The target is a glyoxalase-like domain-containing protein from Mycobacteriaceae.

Target sequence (residues written without a prefix): MPSPIRAVVVETTDPGPLTRFWSQLTGLPVTREHPDYASLRQPAGFFVEFVRVGEPKTVPNRVHLALRDPPRSTDPEGNEIVAG

Starting antibody Fv (heavy chain H: and light chain L:, each numbered sequentially): VH: EVQLQESGPSLVKPSQTLSLTCSVTGDSIANGYWSWIRKFPGNKLEYMGYIYYGDITSYHPSLKSRISITRDTSKNQYYLQLNSVTTEDTATYYCASMYDGVWGAGTTVTVSS VL: DIVLTQSPATLSVTPGDSVSLSCRASQSVNGSVHWYQQKSHESPRLLIKYGSELESGIPSRFSGSGSGTDFTLSINSVETEDFGMYFCQQDLYYPETFGGGTKLEIK

All structures here are generated by a model, and all binding effects are predicted from them rather than measured.

Q: What is the effect of methionine in place of L:Asn30, in CDR-L1?

A: The change is predicted to be tolerated. Asparagine hydrogen-bonds to the backbone of the target's Val30, whereas methionine only grazes that loop residue. Elsewhere, L:Tyr94 gains contact with Pro35. The lost bond seems dispensable, but nothing is gained overall, so the starting design remains the running best.

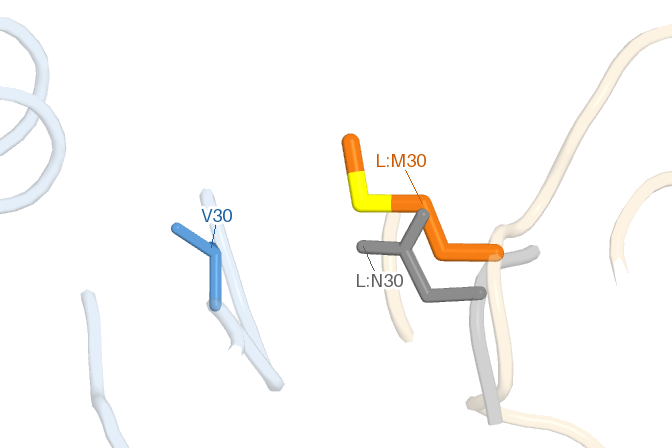
Methionine in place of L:Asn30 near Val30, with the old side chain gray, the new one orange and target residues blue. Each close-up shows one of several predicted models, with close polar atoms joined by dashes; only those that persist from model to model count as bonds in the text.

Q: How does a variant fare with phenylalanine in place of H:Tyr33, in CDR-H1?

A: This is predicted to be advantageous, and the variant becomes the running best. Both rings lie against the target's Arg32 and Tyr37, but only tyrosine hydrogen-bonds to Arg32. The contacts alone do not explain the gain. Possibly the hydroxyl costs more to strip of water than its bond repays.

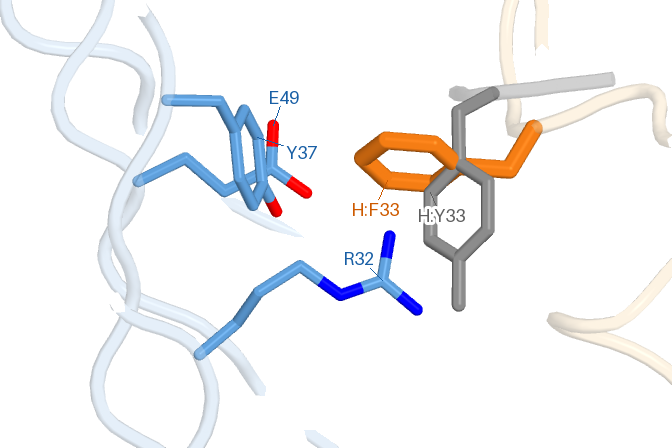
Phenylalanine in place of H:Tyr33, with target Arg32, Tyr37 and Glu49.

Q: What follows from lysine in place of L:Tyr50, in CDR-L2, together with threonine in place of L:Asp91, in CDR-L3?

A: The pair is predicted to be severely damaging and is dropped. Tyrosine rests on the target's Thr31, Arg41 and Phe47. Lysine loses Thr31 and brings a positive charge close to Arg41. Threonine gives up aspartate's salt bridge with Arg32 and backbone hydrogen bond to His34, although L:Glu96 now pairs with Arg32. Making the binder more positive beside these arginines is a plausible cause, but the blame cannot be divided between the changes.

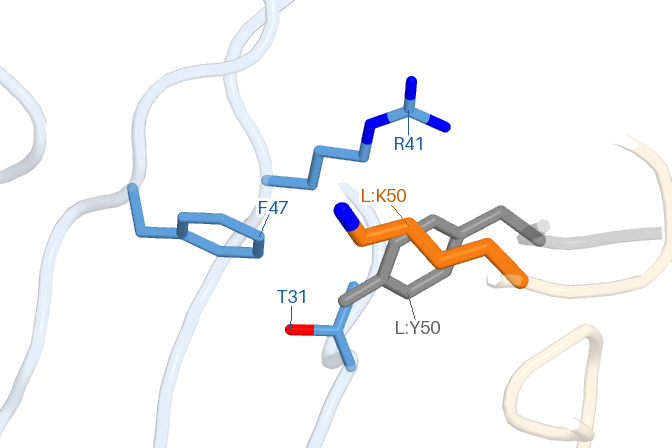
Lysine in place of L:Tyr50, with target Thr31, Arg41 and Phe47.

Q: In CDR-H2, what comes of tyrosine in place of H:Gly54 and lysine in place of H:Ile56?

A: Together they are predicted to be advantageous, and both enter the running best. Glycine makes no lasting contact, while tyrosine covers the target's Glu11 and Val51 and hydrogen-bonds to Glu11. Lysine retains isoleucine's contact with Val51, reaches Asp36 and bonds to the backbone of Arg52.

Nearby, H:Tyr53 gains hydrogen bonds to Arg6 and Glu49, while H:Tyr52 loses its bond to Glu49 and H:Asp100 its salt bridge with Arg6. Wider coverage of these target strands probably outweighs the losses, though neither change is tested alone.

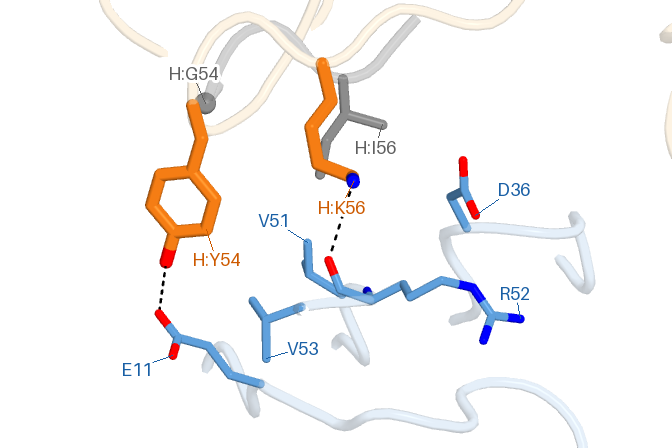
Tyrosine in place of H:Gly54 and lysine in place of H:Ile56, with target Glu11, Asp36, Val51 and Arg52.

Q: What happens with alanine in place of H:Tyr52, also in CDR-H2?

A: The smaller residue is predicted to be tolerated, leaving the running best as it is. Alanine still touches the target's Tyr37, against which H:Tyr50 now packs, and H:Tyr53 forms a backbone hydrogen bond with it. Some other contacts disappear, but the neighbours seem able to make up for the missing ring.

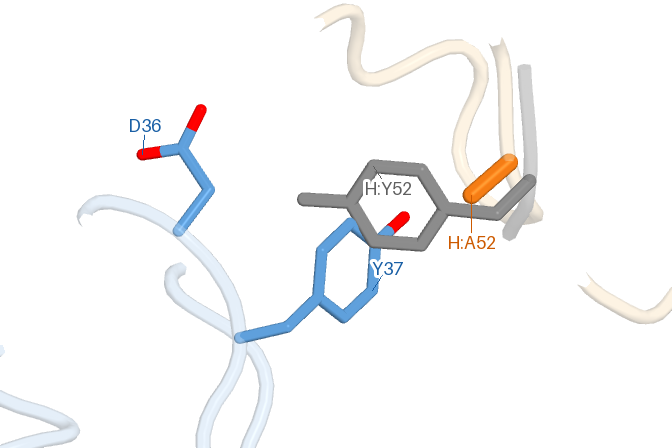
Alanine in place of H:Tyr52, with target Asp36 and Tyr37.

Q: What does arginine in place of L:Glu96 do in CDR-L3?

A: It is predicted to be damaging, so glutamate stays. Glutamate forms a salt bridge with the target's Arg32 and lies against His34. Arginine does neither and sets its own positive charge beside Arg32, making repulsion the likely cause. Farther away, H:Tyr53 and H:Tyr99 lose their hydrogen bonds to Arg6.

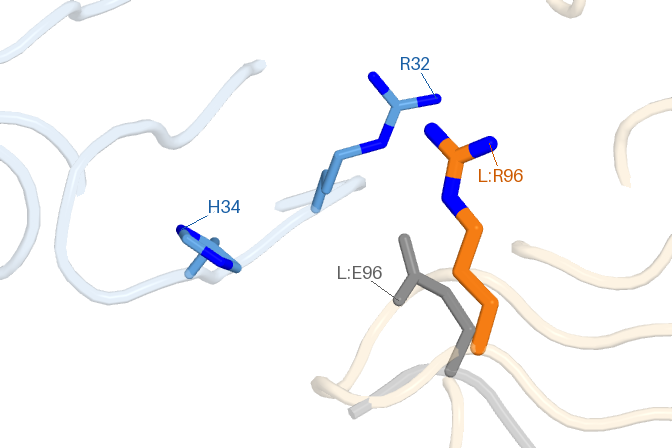
Arginine in place of L:Glu96, with target Arg32 and His34.

Q: How does CDR-L3 respond to tyrosine in place of L:Asp91 and serine in place of L:Leu92?

A: This variant is predicted to be damaging and is set aside. Tyrosine packs against the target's Arg32 and makes a backbone hydrogen bond with it, but aspartate's salt bridge and bond to His34 are gone. Serine keeps the backbone pairing with Glu33 and bonds to Thr31's backbone, yet lacks leucine's packing across Val30, Thr31 and Arg32. L:Asn30, L:Ser32 and L:Tyr50 also lose contacts along this stretch, suggesting a poorer fit to which either change could contribute.

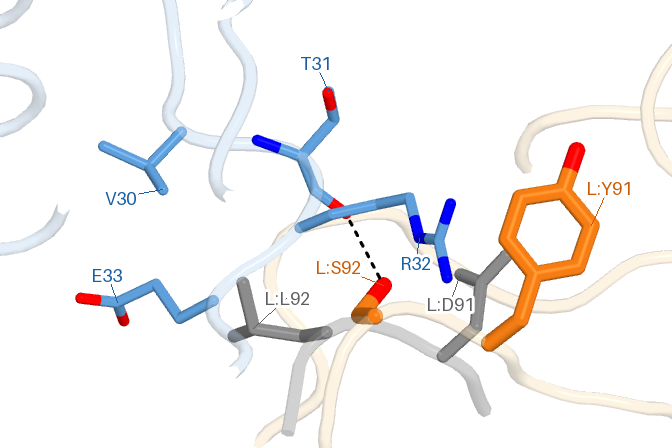
Tyrosine in place of L:Asp91 and serine in place of L:Leu92, with target Val30, Thr31, Arg32 and Glu33.

Q: What is the outcome of aspartate in place of L:Tyr94, in CDR-L3?

A: The prediction is that it is tolerated, and the running best stands. Aspartate touches the target's His34 and Pro35 just as tyrosine does, and H:Tyr50 gains packing on His34. A large aromatic side chain appears unnecessary here.

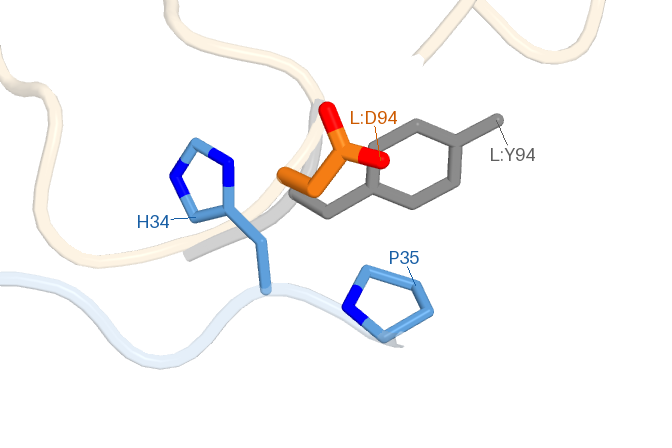
Aspartate in place of L:Tyr94, with target His34 and Pro35.

Q: What results from serine in place of L:Asp91 and lysine in place of L:Tyr93, both in CDR-L3?

A: The combination is predicted to be tolerated, without displacing the running best. Serine forfeits the salt bridge with the target's Arg32 and the backbone bond to His34. Lysine, however, forms a salt bridge with Glu33, which tyrosine hardly reaches. One charge pair may compensate for the other, or L:Asp91 may matter less than its contacts suggest. Either way, the earlier setbacks cannot simply be pinned on losing it.

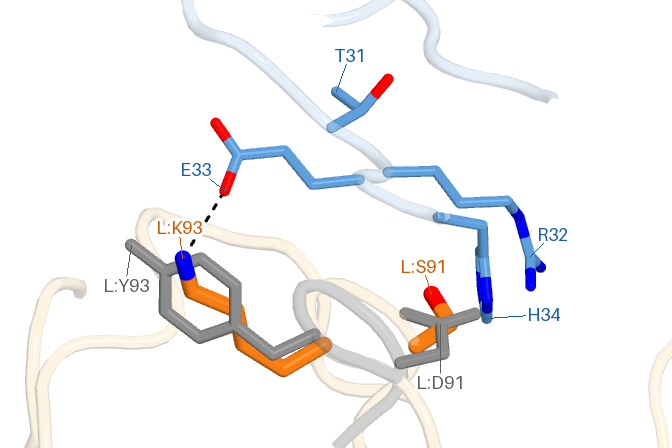
Serine in place of L:Asp91 and lysine in place of L:Tyr93, with target Arg32, Glu33 and His34.

Q: What about histidine in place of H:Tyr99, in CDR-H3, with phenylalanine in place of L:Tyr50, in CDR-L2?

A: These are predicted to be tolerated and are not carried forward. Histidine still leans on the target's Arg6, without tyrosine's hydrogen bond. Phenylalanine preserves the packing on Thr31, Arg41 and Phe47. Neither hydroxyl seems essential.

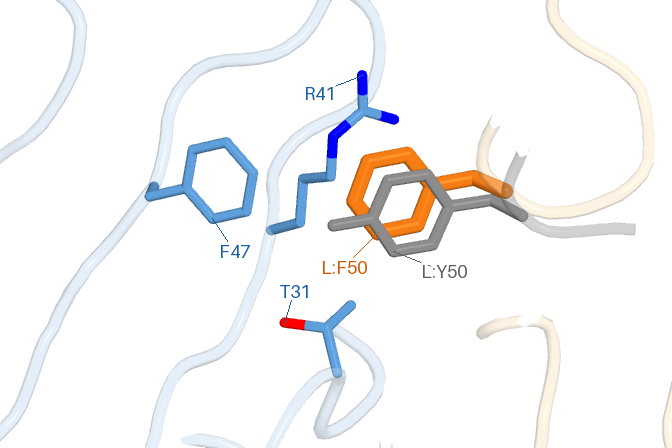
Phenylalanine in place of L:Tyr50, with target Thr31, Arg41 and Phe47.

Q: How does the design take asparagine in place of H:Tyr50, in CDR-H2, and glutamine in place of H:Tyr99, in CDR-H3?

A: Losing both rings is predicted to be tolerated, and the running best is unchanged. Asparagine gives up hydrogen bonds to the target's Arg32 and His34, and glutamine only brushes Arg6 and Glu49. Nothing evident replaces the lost contacts, so these tyrosines may contribute little on balance.

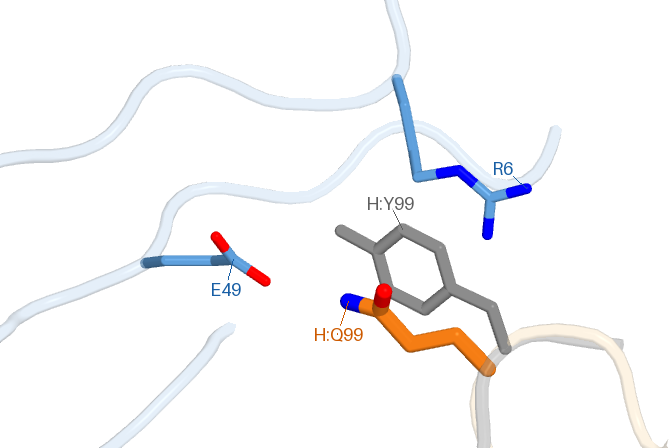
Glutamine in place of H:Tyr99, with target Arg6 and Glu49.

Q: What is the effect of tyrosine in place of L:Glu53, in CDR-L2?

A: It is predicted to be tolerated but offers no advance, so glutamate is retained. A salt bridge with the target's Arg41 gives way to packing against the same residue. Arginine's flat, charged end can partner either an acid or an aromatic ring, and here the two seem comparable.

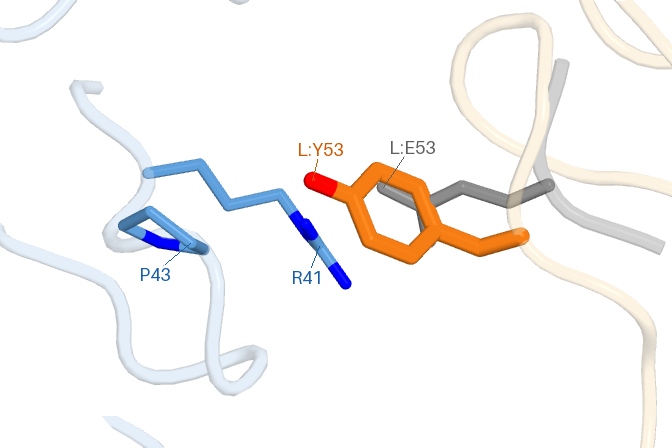
Tyrosine in place of L:Glu53, with target Arg41 and Pro43.

Q: What comes of leucine in place of L:Tyr50, in CDR-L2, and asparagine in place of L:Tyr94, in CDR-L3?

A: The variant is predicted to be tolerated, and the running best holds. Leucine covers the target's Thr31, Arg41 and Phe47 as tyrosine does, while asparagine keeps His34 but lets go of Pro35. Taken with the phenylalanine and lysine variants, this suggests that L:50 suits an uncharged, hydrophobic side chain, aromatic or not.

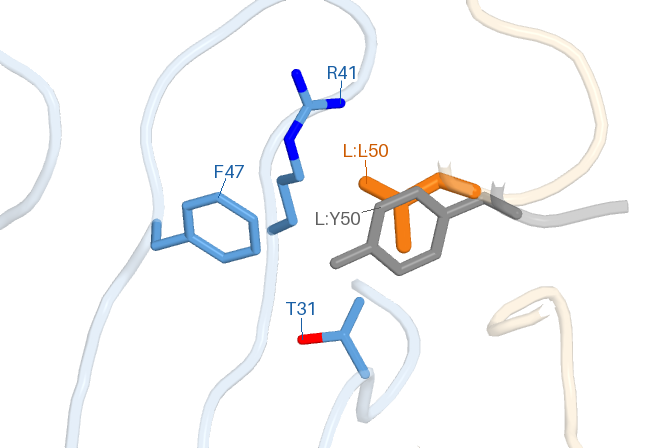
Leucine in place of L:Tyr50, with target Thr31, Arg41 and Phe47.

Q: What happens with phenylalanine in place of H:Tyr50, in CDR-H2, and histidine in place of L:Tyr94, in CDR-L3?

A: This pairing is predicted to be tolerated and is not adopted. Phenylalanine trades hydrogen bonds to the target's Arg32 and His34 for packing on His34. Histidine also touches His34, though not Pro35. H:Ser58 and L:Glu96 gain hydrogen bonds to His34 as L:Asp91 loses its own, so this target residue seems to accept several arrangements of partners.

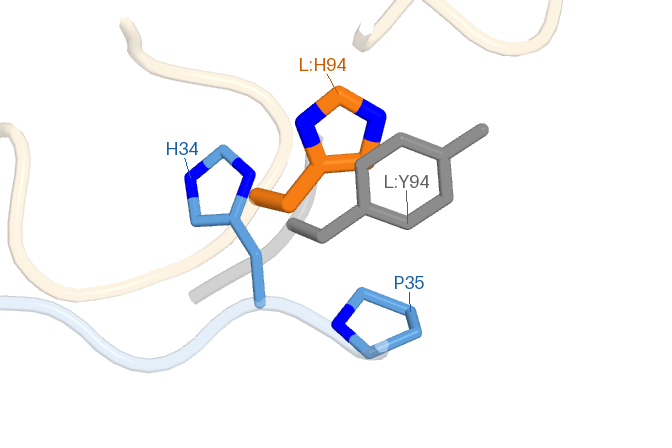
Histidine in place of L:Tyr94, with target His34 and Pro35.

Q: How does a variant fare with arginine in place of H:Tyr50, in CDR-H2, and methionine in place of H:Tyr99, in CDR-H3?

A: The two are predicted to be tolerated, with no new running best. Arginine hydrogen-bonds to the target's His34 but not Arg32, and methionine makes only glancing contacts around Arg6. L:Glu96 loses its salt bridge with Arg32, while L:Tyr50 gains a hydrogen bond there. This hints that the harm from arginine at L:96 involves more than a missing bridge.

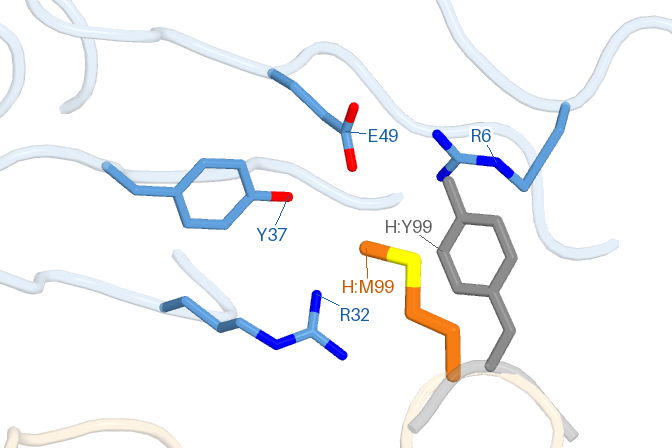
Methionine in place of H:Tyr99, with target Arg6, Arg32, Tyr37 and Glu49.

Q: What follows from glutamate in place of H:Met98, in CDR-H3, with threonine in place of L:Tyr94, in CDR-L3?

A: The result is predicted to be advantageous, and both changes join the running best. Methionine merely packs against the target's Arg32, whereas glutamate forms a salt bridge with it, alongside L:Asp91 and L:Glu96. Threonine maintains contact with His34 and Pro35. H:Tyr52 gains a bond to Asp36's backbone, and H:Tyr99 loses its bond to Arg6. The new charge pair is an appealing explanation, but neither change is isolated.

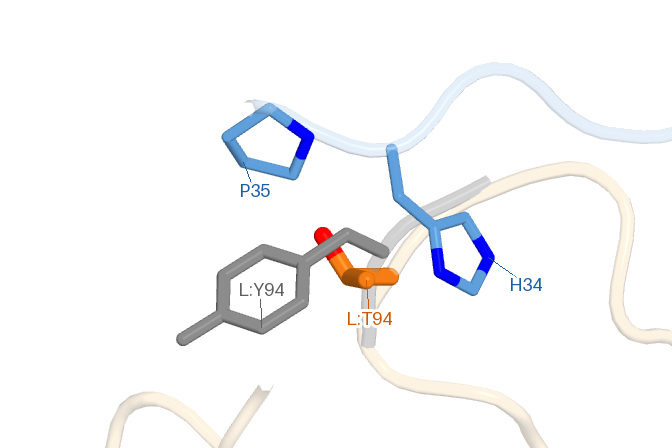
Threonine in place of L:Tyr94, with target His34 and Pro35.

Q: What is the outcome of leucine in place of H:Phe33, in CDR-H1, and phenylalanine in place of H:Tyr54, in CDR-H2?

A: Together they are predicted to be damaging, so neither is kept. Leucine still contacts the target's Tyr37. Phenylalanine at H:54, however, loses the hydrogen bond to Glu11 and the packing on Glu11 and Val51. The missing hydroxyl may be what holds that ring in position, although a poorer fit of leucine could also contribute.

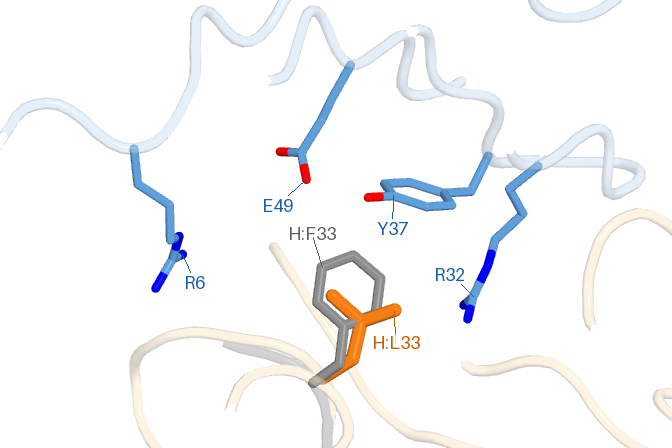
Leucine in place of H:Phe33, with target Arg6, Arg32, Tyr37 and Glu49.

The best design overall carries H:Phe33, H:Tyr54, H:Lys56, H:Glu98 and L:Thr94. It is predicted to bind far better than the starting design, and its interface is modelled with confidence.

Final sequence: VH: EVQLQESGPSLVKPSQTLSLTCSVTGDSIANGFWSWIRKFPGNKLEYMGYIYYYDKTSYHPSLKSRISITRDTSKNQYYLQLNSVTTEDTATYYCASEYDGVWGAGTTVTVSS VL: DIVLTQSPATLSVTPGDSVSLSCRASQSVNGSVHWYQQKSHESPRLLIKYGSELESGIPSRFSGSGSGTDFTLSINSVETEDFGMYFCQQDLYTPETFGGGTKLEIK

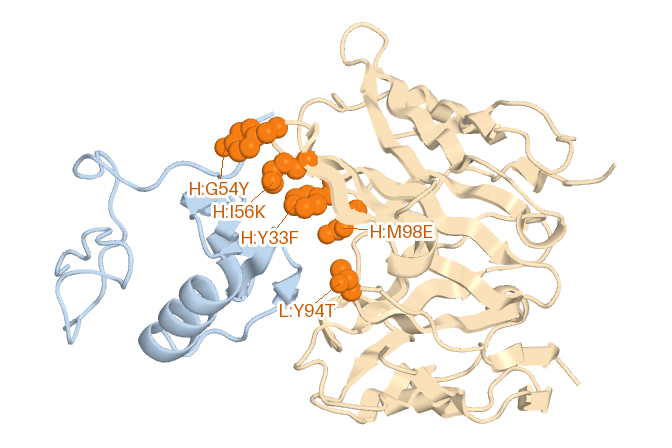
The final complex, with the target pale blue, the binder pale orange and side chains that differ from the start as orange spheres.

For this target, the predictions favor acidic side chains around Arg32, supplied by H:Glu98, L:Glu96 and the more replaceable L:Asp91. They favor phenylalanine at H:33 against Tyr37, and tyrosine at H:54 with lysine at H:56 to cover Glu11, Val51 and the backbone of Arg52. Hydrophobic side chains appear to suit L:50, over Thr31, Arg41 and Phe47, and L:92, along Val30 to Arg32. H:Tyr53 also engages Arg6, Val9, Glu49 and Val51, but is never varied.

There is more freedom at H:50, H:52, H:99, L:30, L:53 and L:94, where the modelled interface accepts quite different side chains. The clearest thing to avoid is a positive charge at L:96, beside Arg32. On the evidence of paired changes, the predictions also argue against lysine at L:50 beside Arg41, tyrosine at L:91 with serine at L:92, and leucine at H:33 with phenylalanine at H:54.